The starting design is a 119-residue nanobody that sits across a strand and a neighboring helix of its target, a putative bacterial glycosyltransferase. Nobody has measured binding here: every structure and outcome comes from a computational prediction.

Target: MENELISIVVPIYNVENYLRMCLDSIQKQTYTNFECLLINDGSPDNSAEICREYVAKDSRFRYFEKENGGLSSARNLGIECSGGGRTLLL

Starting nanobody: EVQLVESGGGLVQAGGSLRLSCAASGFAVSKGYVGWYRQAPGKQRVVVASIYSKGGTDYPDSVKGRFTISRDNAKNTVYLQMNSLKPEDTAVYYCAKLDPSSREGKTHWGQGTQVTVSS

Predicted structure:
């Protein structure tokens, strides 16, 4: 249980101004056995570039794009892609 | 190699129905995330139905209650039943599968099938 992989699902739409702070917080957390699934729900801003930066520097981050479908659809895609025994939806 | 081939498009009068098929190869539809998308001329491609590996479905409000996504695992085929069609449903309809096995998920697209709804 304590070594269990945790899948963190981050839905992304129109959040470029907050995204780095969120991802830095996730990257620096004490529990390190996680994957972070960045689900870009067709965001019209620069969020994609930010996501690619974190994927490039930390292998625990994974990035997925989809056509815009709303928050629940982004969360559902994140669950679909998750590999962890526990999933945290942000 | 993942391939998706759409069929069943055509011309239909407003209020009518049409059923689209998406024949899949290179993966099992029972284990994949598959969606139907549409693109009207000059507009972005948008999702109109999704089916997840565990069988759950999602629809945007614009088609909810009129469109139904389903699958036949034995035929490895995904369907879109479209009822109460409106002229605004006129578009090229695409079947798509997201591949979550890579670090950046890759979407595999079909070639599309034209649906035209006349008033």
């Amino acid at each position: 249980m304590e070594n269990e992989l945790i899948s963190i699902v981050v839905p992304i739409y129109n959040v470029e101004n907050y995204l780095r702070m969120c991802l830095d917080s996730i990257q620096k957390q004490t529990y390190t056995n996680f994957e972070c699934l960045l689900i870009n729900d067709g965001s019209p801003d620069n969020s994609a570039e930010i996501c690619r930066e974190y994927v490039a520097k930390d292998s625990r981050f994974r990035y997925f794009e989809k056509e815009n479908g709303g928050l629940s659809s982004a969360r559902n895609l994140g669950i679909e892609c998750s590999g962890g025994g526990r999933t945290l939806l942000l | 190699e993942v391939q998706l081939v759409e069929s069943g498009g055509g011309l239909v009068q407003a209020g009518g129905s049409l059923r689209l098929s998406c024949a899949a190869s290179g993966f099992a539809v029972s284990k994949g995330y598959v969606g139907w998308y549409r693109q009207a001329p000059g507009k972005q491609r948008v999702v109109v139905a999704s089916i997840y590996s565990k069988g759950g479905t999602d629809y945007p409000d614009s088609v909810k209650g009129r469109f139904t996504i389903s699958r036949d695992n034995a035929k490895n085929t995904v369907y879109l039943q479209m009822n109460s069609l409106k002229p605004e449903d006129t578009a090229v309809y695409y079947c798509a599968k997201l591949d979550p096995s890579s670090r950046e998920g890759k979407t595999h697209w079909g070639q599309g099938t034209q649906v035209t709804v006349s008033s």

Residues are numbered sequentially along each chain, not by an antibody scheme. The binder's CDR3 runs beside the target strand, where R103 and G105 form backbone hydrogen bonds with target Y63. Binder Y33 in CDR1, with Y52, S53 and D58 in CDR2, meets the helix around target N76, L77 and E80, while framework Y37 rests on target E67. Each step alters the best design so far, called the incumbent, and is judged against it.

## Step 1: Y33I

Binder Y33 lies against L77 and E80 on the target helix. Can isoleucine take its place?

Y33I is predicted to bind worse, and the model cannot place it reliably. Isoleucine is hydrophobic too, but it probably covers less of the helix than the long, flat tyrosine.

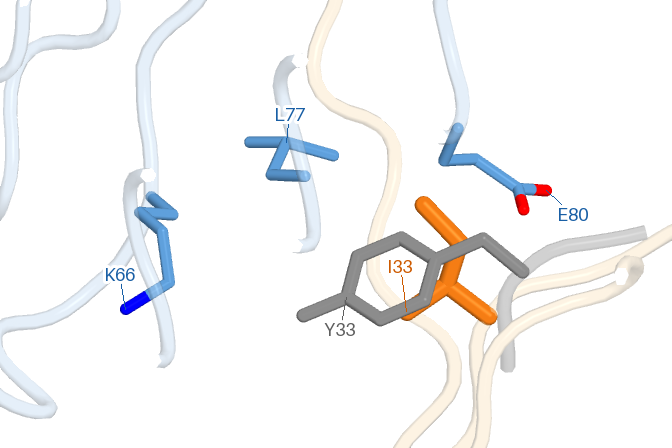
Y33I near target K66, L77 and E80, with the old side chain gray, the new one orange and target residues blue. The close-ups each come from a single predicted structure, whose polar contacts are dashed; the text counts only contacts that most of the models share.

## Step 2: Y52T

In CDR2, binder Y52 leans on target N76 and E80. What happens when Y52T keeps a hydroxyl but drops the ring?

Predicted affinity falls, and the binding position becomes uncertain. Threonine is likely too short to reach the surface that the ring covers.

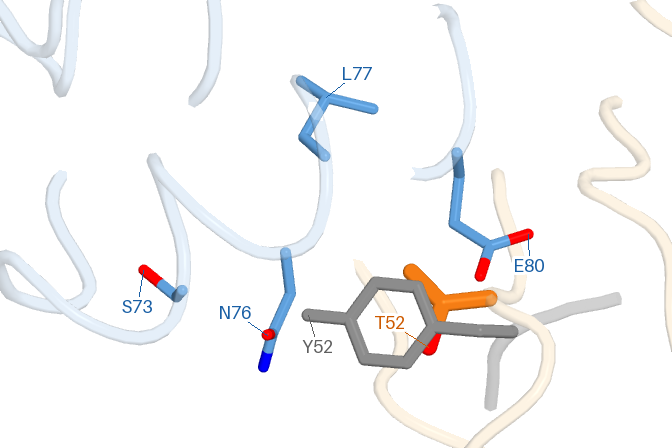
Y52T beside target S73, N76, L77 and E80.

## Step 3: L98I/E104M

Within CDR3, L98 touches target F64 and L77, and E104 rests on target Y63. How does the design fare with a reshaped leucine and an uncharged methionine for the glutamate?

The calculation disfavors L98I/E104M and gives no dependable complex. Either substitution could disturb the packing, and this step cannot separate them.

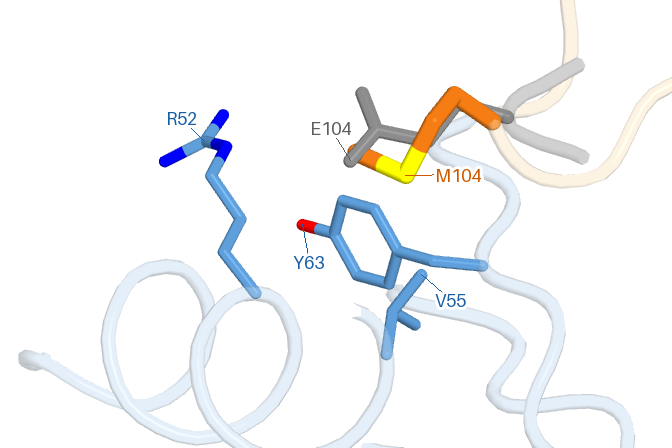
The E104M substitution with target R52, V55 and Y63.

## Step 4: G105H

Binder G105 pairs its backbone with that of target Y63. Is there anything to gain from a histidine side chain here?

G105H is expected to be a weaker binder, and its placement is unclear. Glycine needs little room and adopts backbone angles that other residues resist, either of which may matter so close to the strand.

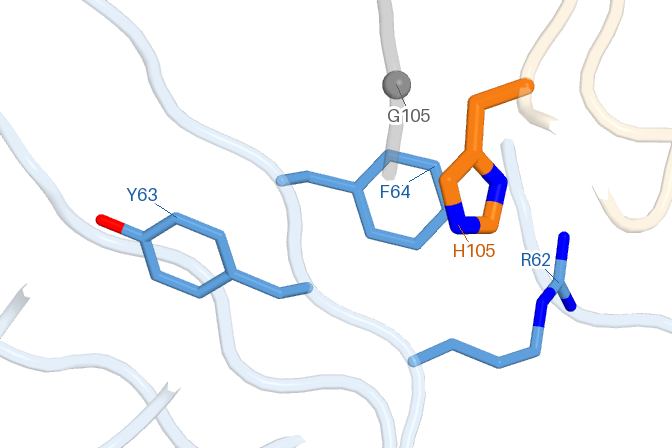
G105H alongside target R62, Y63 and F64.

## Step 5: L98I

Binder L98 spans target F64 on the strand and L77 on the helix. What does L98I do on its own?

Predicted affinity decreases, again without a trustworthy arrangement of the chains. Isoleucine has the same size but branches nearer the backbone, so shape seems to matter. This substitution could account for step 3, leaving the effect of E104M unknown.

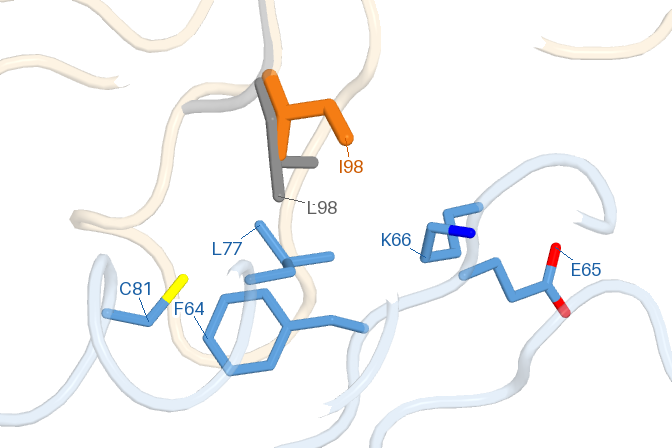
L98I among target F64, E65, K66, L77 and C81.

## Step 6: P100L/S102Q

In CDR3, P100 touches target C81 and makes a backbone hydrogen bond to target R62, while S102 only grazes target R62 and F64. Do the larger leucine and glutamine suit these spots?

The pair is predicted to bind worse, and its contacts are too uncertain to read. Losing proline's rigidity may loosen the loop, although the glutamine could also contribute.

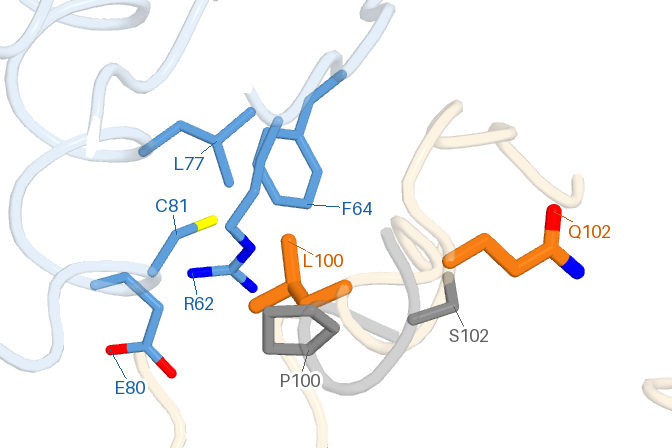
P100L/S102Q near target R62, F64 and C81.

## Step 7: P100Y/R103L

Binder R103 hydrogen-bonds to the backbone of target V55, S59 and F61, and P100 sits by target R62 and C81. What if tyrosine replaces the proline and leucine the arginine?

This variant is disfavored by the calculation, with no clear docking position, so the starting design remains the incumbent. Leucine's side chain cannot donate arginine's hydrogen bonds, a plausible cost that is entangled here with the loss of proline.

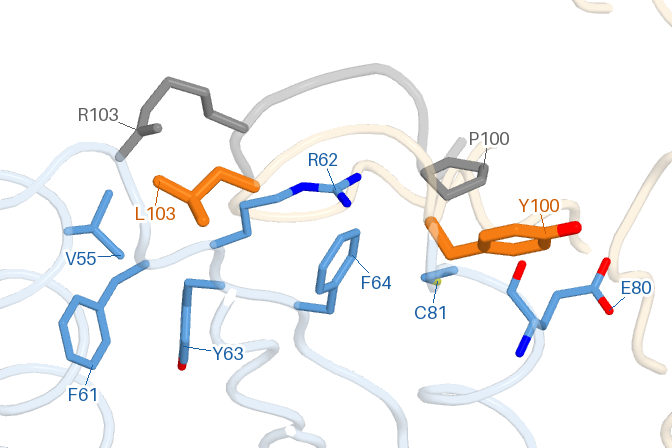
P100Y/R103L laid onto the earlier design's pose, with target V55, F61, R62, Y63 and C81.

## Step 8: T107W

Near the end of CDR3, T107 makes only glancing contact with target E65. How is a bulky tryptophan received?

Predicted affinity rises, and the T107W design becomes the incumbent. W107 hydrogen-bonds to the backbone of target E65. Elsewhere, binder Y33 gains a backbone hydrogen bond to target E80, and binder P100 settles against target F64. The indole probably reaches a backbone carbonyl that threonine cannot, steadying the wider interface.

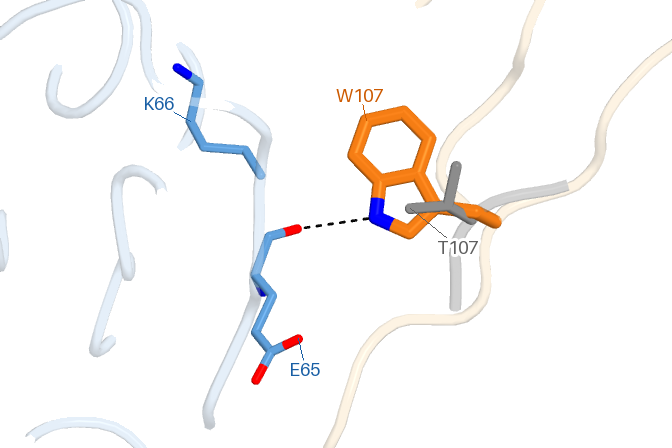
T107W next to target E65 and K66.

## Step 9: L98P

With W107 in place, can proline stand in for binder L98 against target F64 and L77?

L98P is predicted to bind far worse, and no reliable complex emerges. Proline has less reach and restricts the backbone, so it may both leave a gap and distort CDR3.

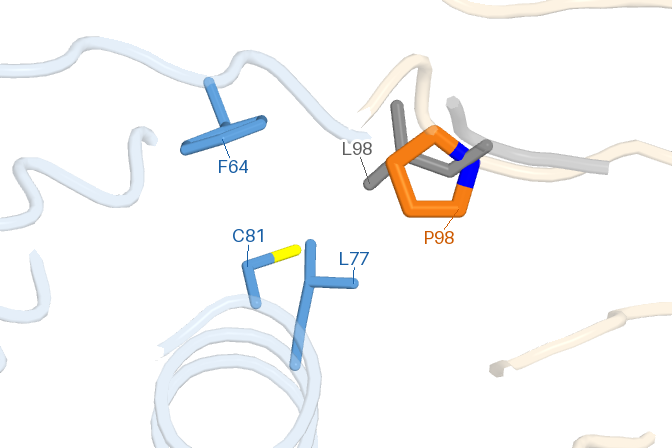
L98P facing target F64, L77 and C81.

## Step 10: S53D/S102H

Binder S53 hydrogen-bonds to target E80 through its backbone and side chain, whereas S102 just brushes target R62 and F64. What follows from aspartate at the first position and histidine at the second?

Predicted affinity falls sharply, and the model is unsure where the binder sits. Repulsion between the aspartate and target E80 is a likely cause, though the histidine's share is not isolated.

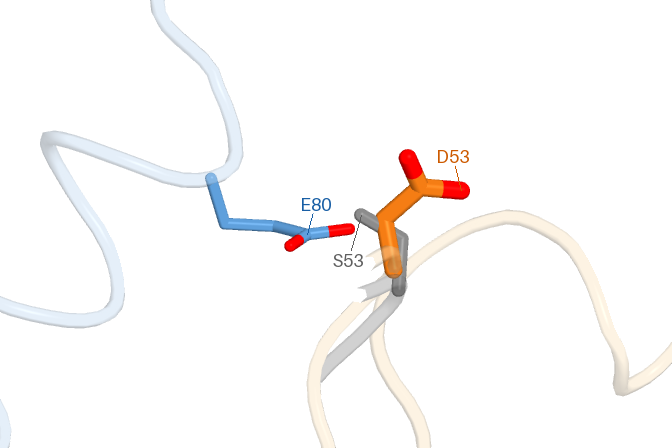
The S53D substitution beside target E80.

## Step 11: G32E

G32, in CDR1, has only slight contact with target E80. Does it matter if this glycine becomes glutamate?

G32E is expected to be a weaker binder. The new side chain still hardly meets E80, and binder P100 loses its packing against target F64. Bringing like charges close together may nudge the binder out of position.

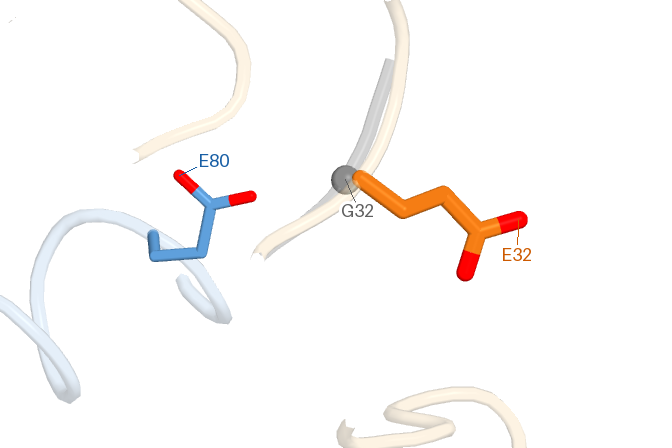
G32E near target E80.

## Step 12: S102F

Binder S102 skims target R62 and F64. What does a phenylalanine ring do here?

Predicted affinity is essentially unchanged, and the incumbent stays. F102 only grazes target R62, which suggests that this side chain lies mostly outside the interface. That hints, without proving it, that the partner substitutions drive the results of steps 6 and 10.

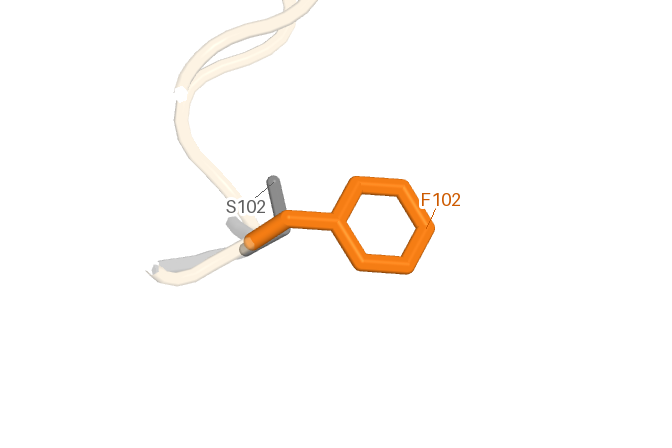
S102F, with no target residue close enough to be drawn.

## Step 13: Y33D/L98P

Binder Y33 covers target L77 and E80 and bonds to E80 through its backbone, while L98 contacts target F64 and L77. How do aspartate and proline perform together in their places?

The calculation strongly disfavors the pair and cannot settle on a binding position. L98P alone already carries a large penalty, so the effect of Y33D cannot be read, although an acid beside target E80 looks chemically unsuitable.

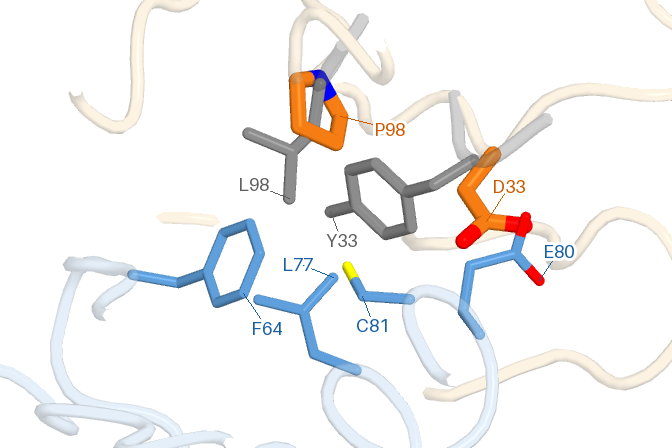
Y33D/L98P laid onto the earlier design's pose, with target F64, L77, E80 and C81.

## Step 14: E104V

In the incumbent, binder E104 forms a salt bridge with target R52 and lies against target Y63. What comes of exchanging it for a small, uncharged valine?

E104V is predicted to bind better and is carried forward with T107W. The salt bridge disappears, but V104 keeps the contact with Y63, and binder R103 now also presses against target R62. Valine favors an extended backbone, which may help CDR3 pair with the strand, while a salt bridge exposed to water often contributes little.

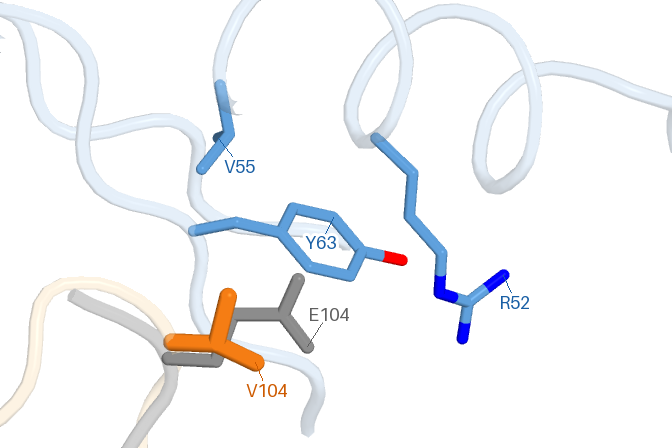
E104V with target R52, V55 and Y63.

## Step 15: Y52T

Binder Y52 now touches target L77 as well as N76 and E80. Does threonine behave differently in this background?

Predicted affinity decreases steeply. T52 scarcely reaches target E80, and the hydrogen bonds from binder Y33 to target E80 and from binder D58 to target N76 are lost. The ring appears to support its neighbors' contacts as well as making its own.

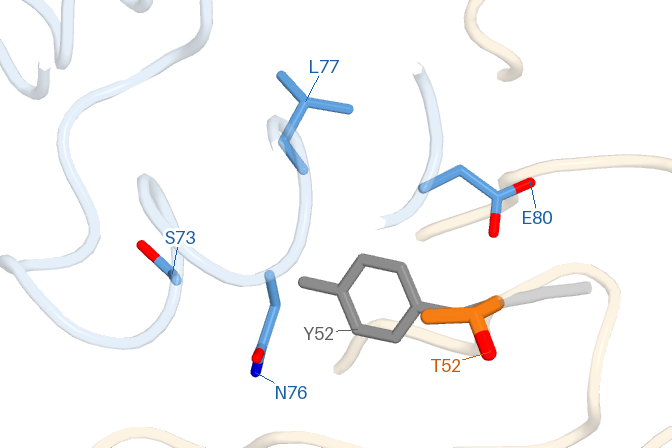
Y52T opposite target S73, N76, L77 and E80.

## Step 16: G56L/D58T

In CDR2, G56 has no lasting contact with the target, and binder D58 hydrogen-bonds to target N76. What is the effect of leucine and threonine, respectively?

G56L/D58T is expected to be a stronger binder, and both substitutions join the incumbent. Each new residue touches N76 only lightly, the hydrogen bond is gone, and binder Y52 no longer rests on target L77. These contacts do not explain the gain, and neither substitution can be credited alone.

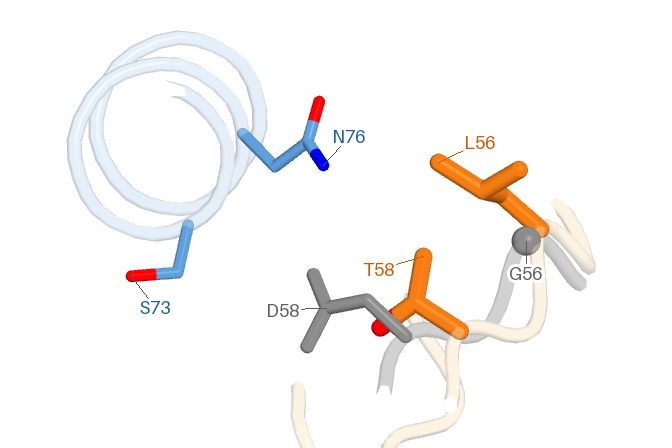
G56L/D58T near target S73 and N76.

## Step 17: G32E

Binder G32 still lies at the fringe of target E80. With CDR2 and CDR3 both altered since step 11, how does glutamate fare?

This time it is predicted to bind far worse. E32 itself remains marginal to the interface. Binder S102 gains a backbone hydrogen bond to target R62, but binder Y33, P100 and V104 lose their packing against target L77, F64 and Y63, respectively. Repulsion from E80 may again be shifting the binder.

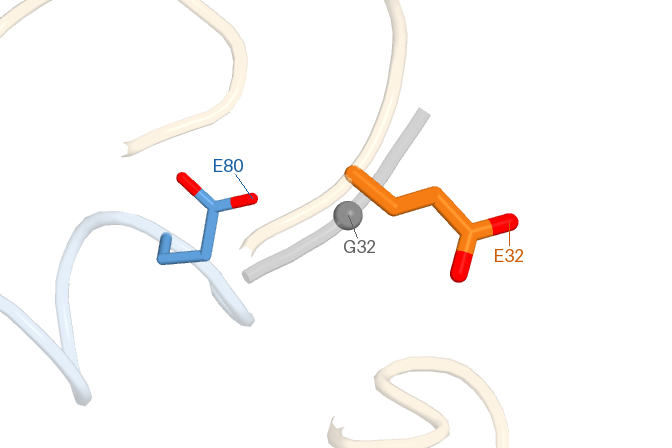
G32E shown with target E80.

## Step 18: G105L

Binder G105 retains its backbone pairing with target Y63. Would a hydrophobic leucine suit this aromatic neighborhood?

Predicted affinity falls a long way, and the modelled complex is unreliable. Since histidine is also disfavored here, the position probably needs glycine's small size or flexibility.

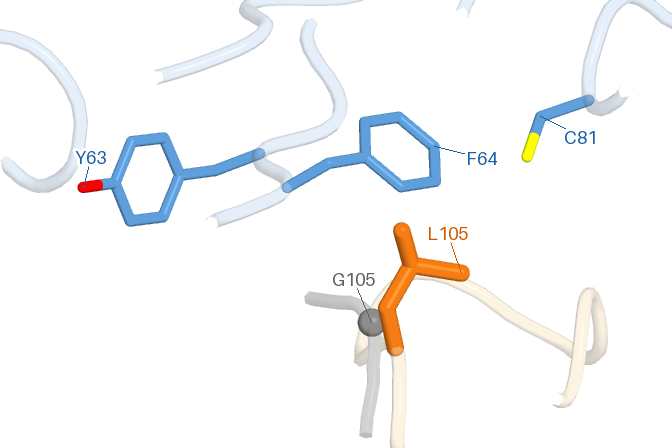
G105L beside target Y63, F64 and C81.

## Step 19: R103W

Binder R103 now hydrogen-bonds to the backbone of target V55, D58, S59 and F61, and lies against target V55, S59 and R62. Can tryptophan, also large and a hydrogen bond donor, fill that role?

R103W is expected to be a much weaker binder. It keeps the backbone pairing with target Y63 and the contact with S59, but the other interactions vanish. A rigid indole apparently cannot imitate the way arginine's charged tip engages a cluster of backbone carbonyls.

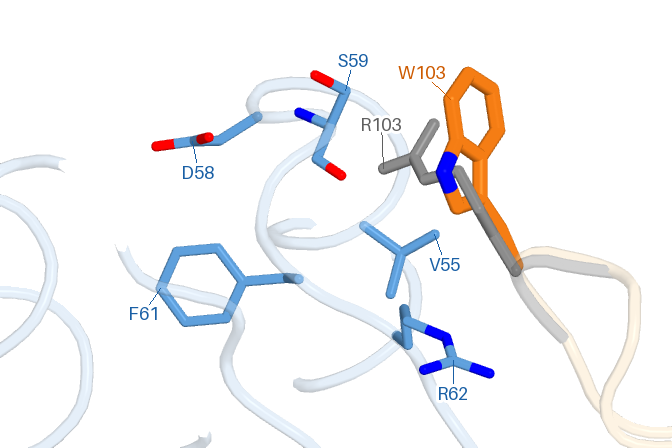
R103W among target V55, D58, S59, F61 and R62.

## The resulting design

The best design is the incumbent from step 16, carrying G56L/D58T/E104V/T107W. It is predicted to bind far better than the starting nanobody.

Final sequence: EVQLVESGGGLVQAGGSLRLSCAASGFAVSKGYVGWYRQAPGKQRVVVASIYSKGLTTYPDSVKGRFTISRDNAKNTVYLQMNSLKPEDTAVYYCAKLDPSSRVGKWHWGQGTQVTVSS

Its interface is modelled with confidence. In this complex, binder W107 also lies against target K66, and framework R45 joins Y37 at target E67, where the arginine forms a salt bridge.

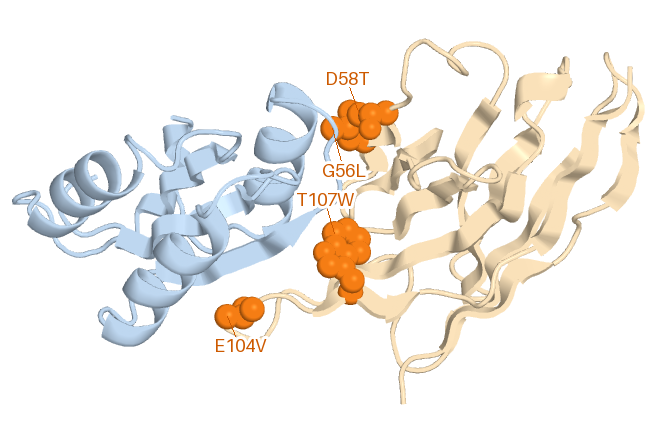
The whole final complex, with the target pale blue, the binder pale orange and the side chains of G56L/D58T/E104V/T107W as orange spheres.

## What this target wants from a binder

At the target helix, the predictions favor keeping the binder's aromatic Y33 and Y52 over target N76, L77 and E80, with a small, neutral hydrogen bond donor at binder position 53. Leucine at binder position 98 links helix and strand, and even its isomer is disfavored.

Along the target strand, they favor a CDR3 with arginine at 103 to engage backbone carbonyls, valine at 104 against target Y63, glycine at 105 for close backbone pairing, and tryptophan at 107 to reach the backbone of target E65. Binder P100 appears worth keeping, though it is only ever replaced alongside another residue. Binder position 102 tolerates a large ring, and L56 and T58 in CDR2 are favored as a pair.

The calculations argue against acidic residues near target E80, most clearly at binder position 32. They also discourage shrinking the binder's Y33 or Y52, reshaping L98, replacing R103 and adding bulk at G105.